# A nanobody on a LysR-family helix-turn-helix protein

The surface this nanobody covers is mostly helical, with oily side chains at its center and polar and positively charged ones around the rim. It belongs to a LysR-family regulatory helix-turn-helix protein from an unclassified Paenibacillus.

Target sequence: MDKDQLDAFLSVCNVRNFTRAAEYLHISQSAVTARITSLEQSIGKPLFQRDNRNVILTKAVIQFLPYTGNRLFC

Starting nanobody: EVQLVESGGGLVQTGGSLRLSCTASGSSLTYILDGWYRQVPGTQYELVAGIFSDGRTEYEDSVKGRFTISRDNAKNTLYLQMNSLKPEDTGMYYCAGLYTRRPRVSWGQGTQVTVSS

Predicted complex (target, then binder):
């Protein structure tokens, strides 16, 4: 997982909104989506679900937590 | 930076109970999620139980009905009530969490749980 994927992931976790995460990161919403999709493909599980107008963190987020920072397992 | 301190581990007999506590310290803490993870020596970490800020909980299948996760949000303290303990529950238990405006996952030092036959 690279820094851009991690930043996108944490920003969406924080604000629960892809457009607002994109504004915070100073990139396009499509770039945020692409980074999240790439991360989800690499772990084989969705990290976010949309419920109408809500972004919901999936259980994969809590399961993935130990792997989000290389330094946490040193 | 968030600091996590676990407590409540120990030696207990099969069928016994333990209550683990994890207190988070830092300024202006608002959690997104946190949980308990355990490591059996020589293995990777596994989620034991987790709780999201929206109130959803997740449990590993082997602990459902025996373990209960809860939080005191005013104290930023995460609890794990472990009932009907089995030798298979033996391991080092860690709390970990994600907090708003904190770019990294916070991780505790761990507390040992040993369940004897």
């Amino acid at each position: 997982m690279d820094k851009d994927q991690l930043d996108a992931f944490l920003s969406v976790c924080n604000v629960r909104n892809f457009t607002r995460a994109a504004e915070y990161l100073h990139i396009s919403q499509s770039a945020v989506t692409a980074r999240i999709t790439s991360l989800e493909q690499s772990i084989g599980k969705p990290l976010f679900q949309r419920d109408n107008r809500n972004v919901i963190l999936t259980k994969a987020v809590i399961q993935f937590l130990p792997y989000t920072g290389n330094r946490l397992f040193c | 930076e968030v600091q996590l301190v676990e407590s409540g581990g120990g030696l207990v007999q099969t069928g016994g109970s333990l209550r683990l506590s994890c207190t988070a310290s830092g300024s202006s803490l608002t959690y997104i999620l946190d949980g308990w993870y355990r490591q059996v020596p020589g293995t990777q970490y596994e989620l034991v139980a987790g709780i999201f800020s929206d109130g959803r909980t997740e449990y590993e299948d082997s602990v459902k009905g025996r373990f209960t996760i809860s939080r005191d949000n005013a104290k930023n303290t995460l609890y794990l009530q472990m009932n009907s303990l089995k030798p298979e529950d033996t391991g080092m238990y860690y709390c970990a969490g994600l907090y708003t405006r904190r770019p990294r996952v916070s991780w505790g030092q761990g507390t040992q749980v040993t369940v004897s036959s």

All structures and binding effects here are computed, not measured. Numbering runs sequentially along each chain, without an antibody scheme. Each round mutates the best nanobody so far, the current lead, and is compared with it. Mutations within a round come together, so none can take sole credit or blame.

## The oily center and its charged rim

We begin with F to L at position 52, L to I at 98 and R to K at 104. In CDR2, F52 rests on the target's L57 and I62; in CDR3, L98 meets target L10 and C13, and R104 grazes target R71. What is your best estimate: stronger, weaker or unchanged binding?

Stronger, by prediction, and this becomes the current lead. L52 keeps the same partners and K104 is peripheral, while I98 now packs against target F9, L10 and L65. Its branched shape may suit that hydrophobic patch.

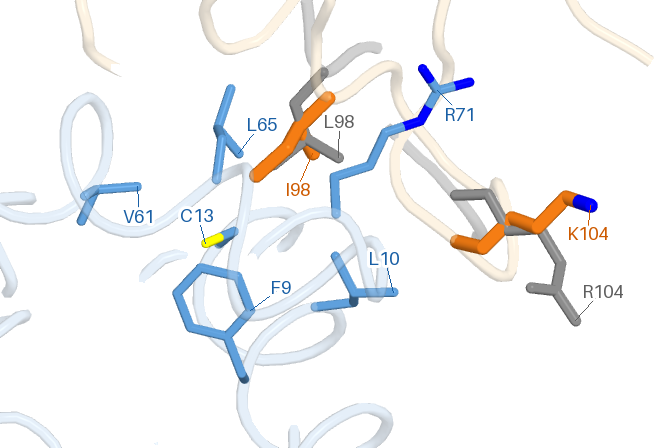
L to I at 98 and R to K at 104 near target F9, L10, L65 and R71, with old side chains gray, new ones orange and target residues blue. The close-ups each come from a single predicted structure, whose polar contacts are dashed; the text counts only contacts that most of the models share.

Next come E to Y at position 58, T to S at 100 and R to E at 102. E58 forms a salt bridge with target K59, while T100 and R102 only brush target N14 and L10. Does this variant lose affinity?

Yes, predicted affinity falls sharply. No reliable binding pose emerges, so there are no new contacts to interpret. Removing the charge opposite K59 may contribute.

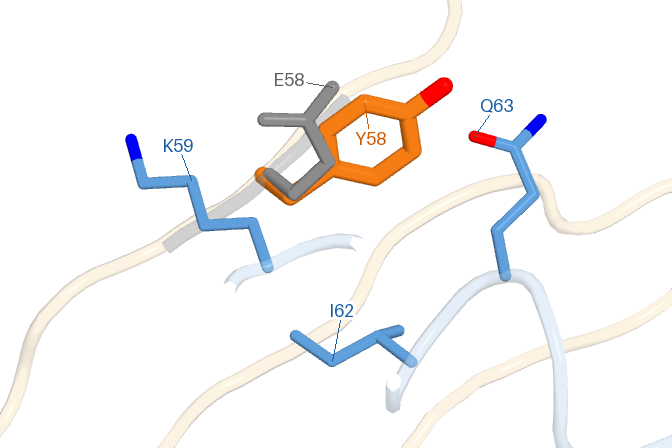
E to Y at 58, laid onto the earlier design's pose, near target K59, I62 and Q63.

Now take D to M at position 34, S to D at 53 and E to D at 58. D34 has no steady partner, S53 skims target R16, and E58 pairs with target K59. Should we expect a boost?

Yes, a boost is predicted, and all three carry forward. D53 forms a salt bridge with R16, plausibly the useful change. D58 still touches K59 without a salt bridge, and M34 makes no lasting contact.

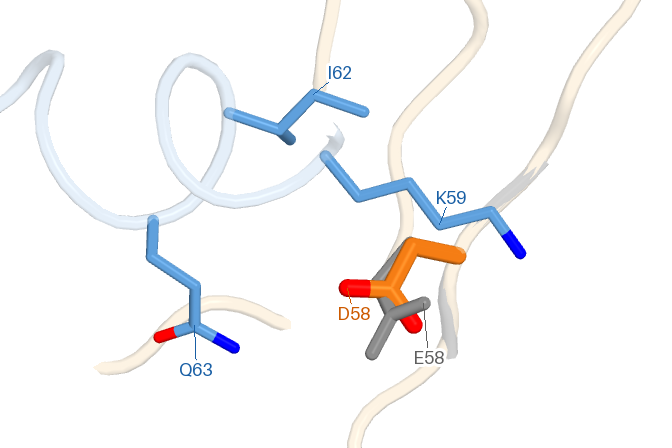
E to D at 58 beside target K59, I62 and Q63.

## CDR1 and CDR2 side by side

Consider I to W at position 32 and T to I at 57. I32, in CDR1, lies against target C13 and N14, and T57's backbone hydrogen-bonds to target K59. What happens to affinity?

Computed affinity drops steeply. W32 keeps N14 but leaves C13, and the hydrogen bond at 57 disappears. The large ring may fit poorly here.

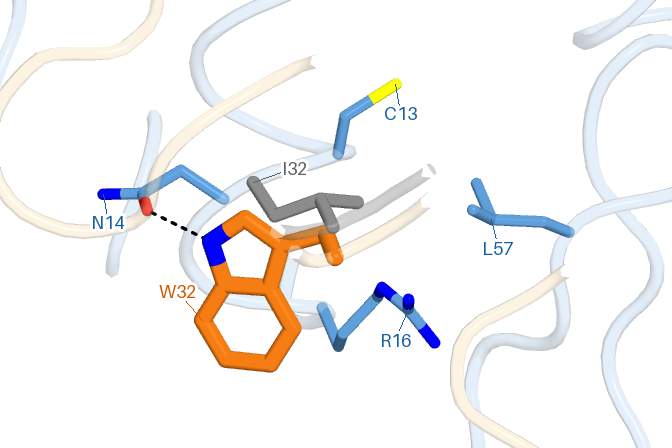
I to W at 32 near target C13, N14 and R16.

Try I to Q at position 32 with R to F at 56. I32 covers target C13 and N14, and R56 hydrogen-bonds to the backbone of target L57. Would you estimate that binding strengthens, weakens or holds?

It weakens greatly, by prediction. Q32 trades its packing for a hydrogen bond to target R16. F56 settles on target K59 and I62 but cannot donate arginine's hydrogen bond, and T57 loses its own bond to K59. The new contacts apparently fail to compensate.

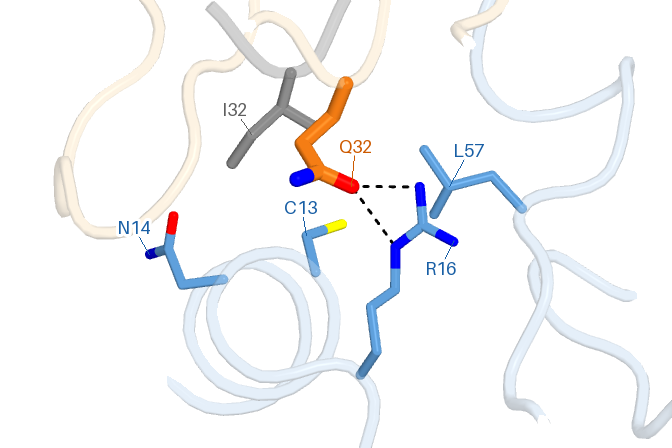
I to Q at 32 near target C13, N14 and R16.

## CDR3 along the target's L10 and N14

This round brings Y to F at position 99 and P to N at 103, where the old residues just graze target N14 and L10, respectively. Is affinity lost?

No, the variant gains predicted affinity and becomes the current lead. Both new residues remain marginal to the interface, so the contacts do not explain the gain.

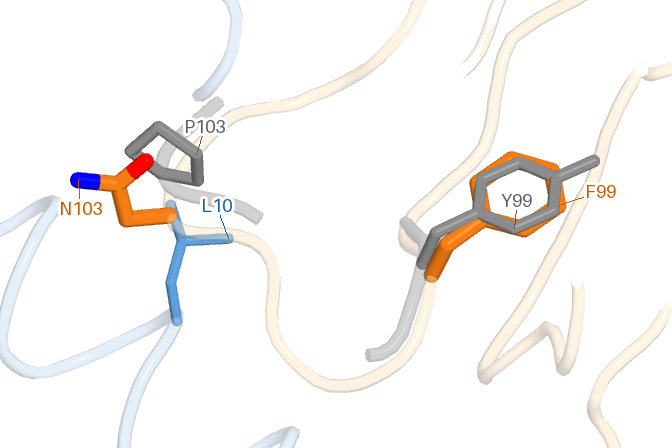
P to N at 103 and Y to F at 99, with target L10.

Now we have D to S at position 53, I to L at 98 and R to S at 102. D53 pairs with target R16, I98 sits on target F9, L10 and L65, and R102's backbone bonds to target N14. Is a boost likely?

No, expect a decline. S102 preserves the backbone bond, but S53 gives up the salt bridge, and L98 swaps F9 and L65 for target C13. Either loss could matter.

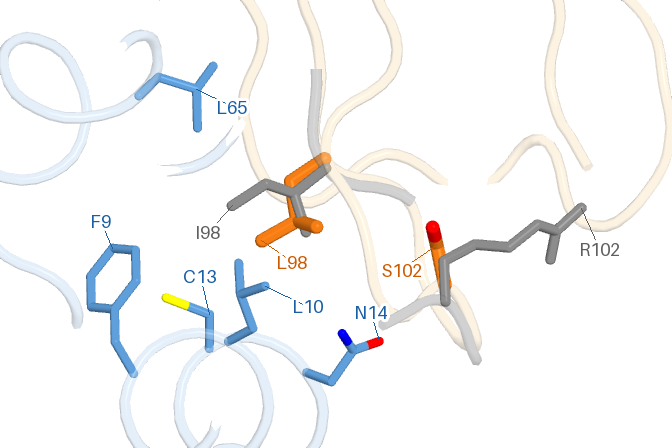
I to L at 98 and R to S at 102 near target F9, L10, N14 and L65.

Suppose I to L at position 98 comes with I to K at 32 and G to R at 97. I98 meets target F9, L10 and L65, I32 meets target C13 and N14, and G97 skims L65. Where does affinity go?

Far down, in the prediction. L98 again leaves F9 and L65, and R97 finds no steady partner. K32 loses C13 and brings a positive charge near target R16, which probably repels it.

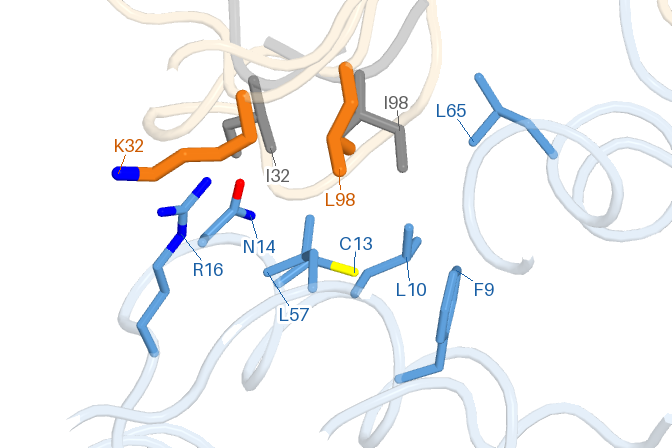
I to L at 98 and I to K at 32 near target F9, L10, C13 and R16.

Take T to Y at position 57, I to V at 98 and R to S at 101. The backbones of T57 and R101 bond to target K59 and N14, respectively, and I98 occupies its hydrophobic patch. What is your estimate for binding?

It is roughly preserved, by prediction, and the current lead stays. Both backbone bonds survive the change of side chain. V98 packs only on target L10, so the wider reach of isoleucine seems dispensable in this combination.

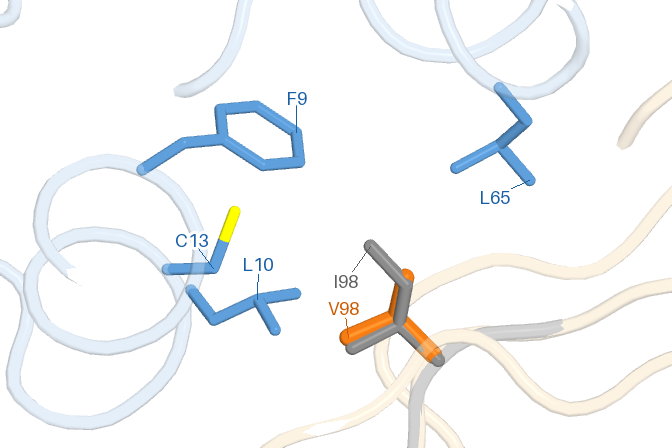
I to V at 98 near target F9, L10 and L65.

## Around the target's R16 and L57

Here are L to F at position 52, D to G at 53 and G to F at 97. L52 touches target I62, D53 pairs with target R16, and G97 brushes target L65. Does affinity suffer?

Yes, the predicted loss is large. F52 adds target L57, but neither G53 nor F97 holds a contact. Losing the salt bridge is a likely cause, along with T57's bond to target K59.

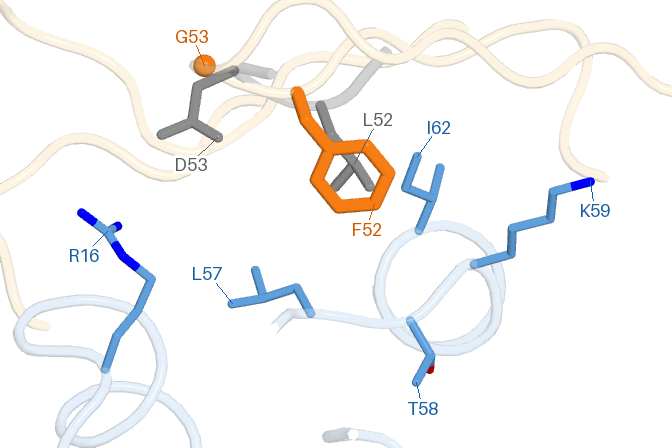
L to F at 52 and D to G at 53 near target R16, L57 and I62.

Next are I to Y at position 32, R to E at 56 and A to T at 96. I32 rests on target C13 and N14, R56 bonds to target L57's backbone, and A96 is just within reach of target L65. Should binding improve?

No, expect a steep decline. Y32 keeps both partners, adds target R16 and L57, and hydrogen-bonds to C13's backbone. T96 stays marginal, while E56 lies on target K59 without the L57 bond. That loss may outweigh the additions, or tyrosine may fit less well than its contacts suggest.

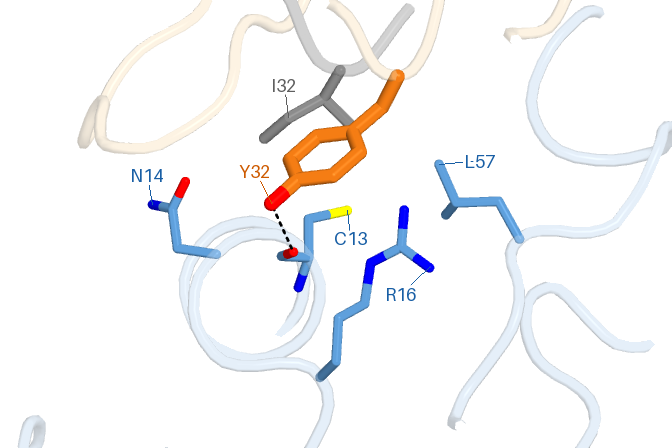
I to Y at 32 among target C13, N14, R16 and L57.

Consider D to V at position 53, D to Y at 58 and V to F at 105. The aspartates face target R16 and K59, respectively, and V105 packs on target L65 and T68. What becomes of affinity?

Modelled affinity falls a long way. Y58 adds target I62 and F105 adds target G69, but V53 cannot form the salt bridge, and T57's bond to K59 goes. Removing two acids opposite basic residues is plausibly costly.

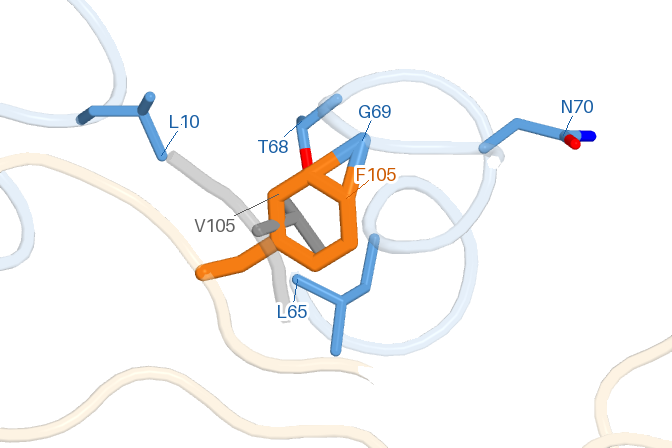
V to F at 105 near target L65, T68 and G69.

Now try I to L at position 32 and G to S at 50. I32 contacts target C13 and N14, and G50 lies at the edge of target I62. Stronger, weaker or the same, would you say?

Much weaker, by prediction, with no dependable pose to inspect. Leucine's different branching or the added side chain at 50 could be responsible.

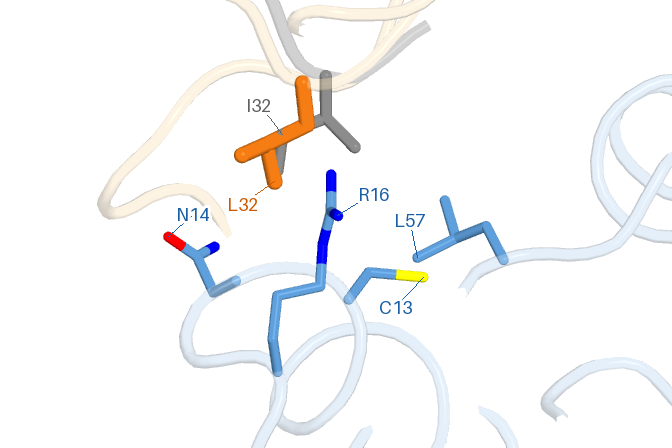
I to L at 32 near target C13, N14 and R16.

## The face bearing the target's K59, I62 and L65

This round makes I to G at position 51, R to K at 56 and K to H at 104. R56 bonds to target L57's backbone, while I51 and K104 graze target I62 and L10. Does the variant lose affinity?

No, predicted affinity improves, giving a new current lead. K56 packs on target K59, so the L57 hydrogen bond is evidently not essential. G51 and H104 remain peripheral. Binder L52 gains L57, and L33 moves from target L65 to I62, so CDR1 and CDR2 may simply seat better.

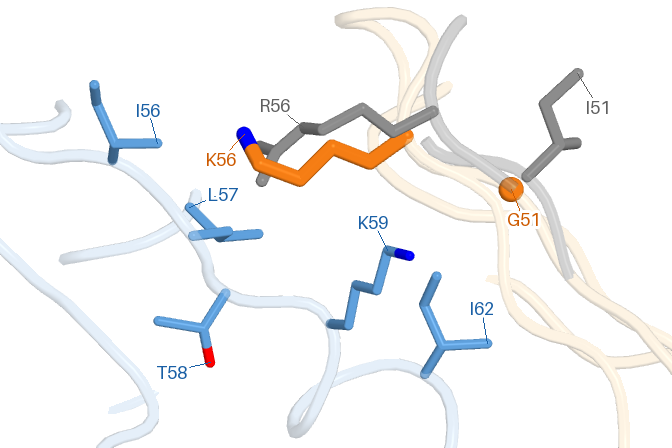
R to K at 56 and I to G at 51 near target L57, K59 and I62.

Take L to F at position 33, K to E at 56 and D to Q at 58. L33 covers target V61 and I62, K56 lies along target K59, and D58 now touches I62. Can we expect a boost?

No, a large decline is predicted. F33 exchanges V61 for target L65, Q58 adds target Q63, and E56 even forms a salt bridge with K59. Yet T57's backbone bond to K59 is lost, suggesting a less favorable loop placement.

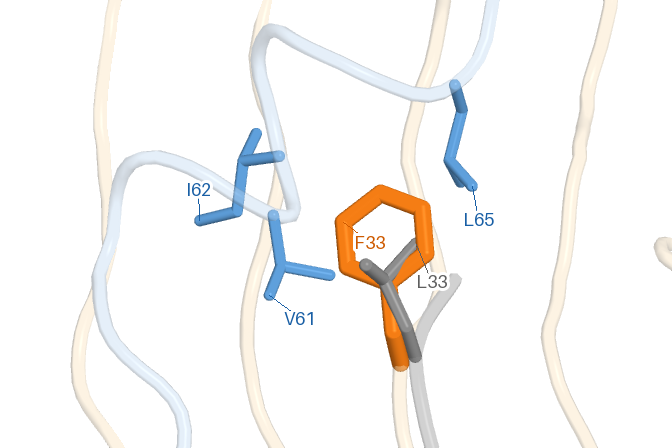
L to F at 33 near target V61, I62 and L65.

Next come G to W at position 51 and I to M at 98. G51 skims target I62, and I98 packs on target F9, L10 and L65. How does affinity respond?

Computed affinity drops heavily. W51 gains no real contact, and M98 trades L65 for target C13. Flexible methionine may fit less snugly, or tryptophan may disturb CDR2.

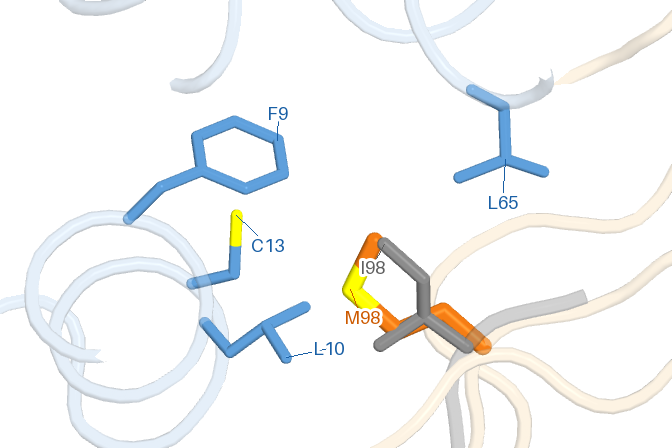
I to M at 98 near target F9, L10, C13 and L65.

Consider T to D at position 57, F to K at 99 and H to L at 104. T57's backbone bonds to target K59, while F99 and H104 brush target N14 and L10. What is your estimate?

Binding weakens greatly, by prediction. K99 and L104 stay marginal, D57 has no steady contact, and K56 also leaves K59. Disruption of this stretch of CDR2 is a plausible cause.

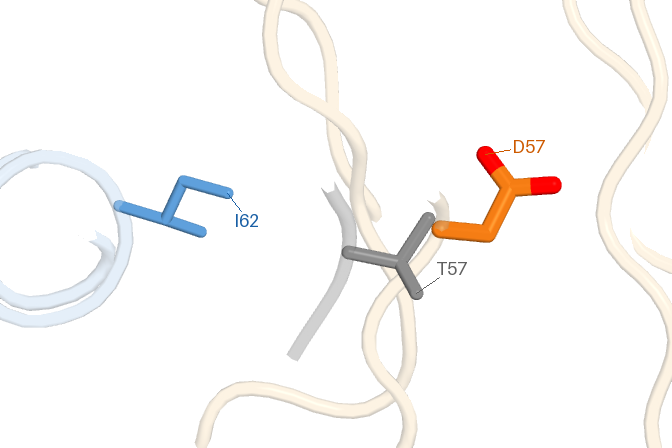
T to D at 57, with target I62.

## What this target wants

The best design is the lead that acquired G51, K56 and H104. It is predicted to bind far better than the start, with a confidently modelled interface.

Final nanobody: EVQLVESGGGLVQTGGSLRLSCTASGSSLTYILMGWYRQVPGTQYELVAGGLDDGKTDYEDSVKGRFTISRDNAKNTLYLQMNSLKPEDTGMYYCAGIFTRRNHVSWGQGTQVTVSS

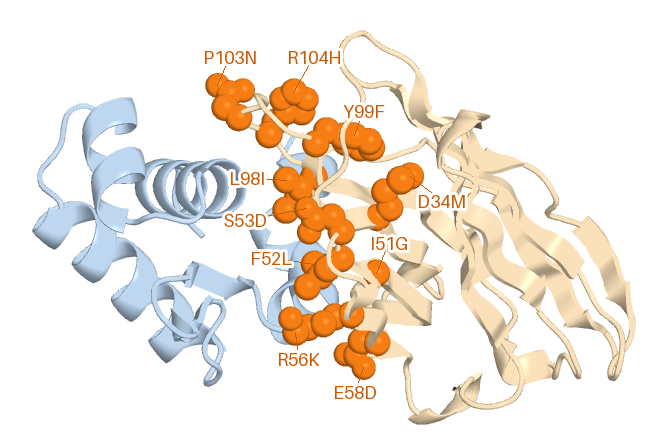
The final complex, with the target pale blue, the binder pale orange and side chains that differ from the start as orange spheres.

The predictions favor aliphatic side chains on the target's oily center: I98 on F9, L10 and L65, with valine apparently tolerated; L33 and L52 on I62; and V105 on L65 and T68. They also favor I32 against target C13 and N14, since every replacement fares much worse, though always alongside other mutations.

At the rim, they favor D53 opposite target R16, a basic residue at 56, a small acid at 58, and backbone hydrogen bonds from positions 57 and 101 to target K59 and N14. Framework residues Y37, Q44, Y45, L47, Y94, W107 and G108, never mutated here, cover the target from I62 to L72.

The predictions argue against removing the acid at 53, placing positive charge at 32, adding bulk at 51 or 97, and disturbing the backbone bond at 57. Extra contacts alone do not promise better predicted binding.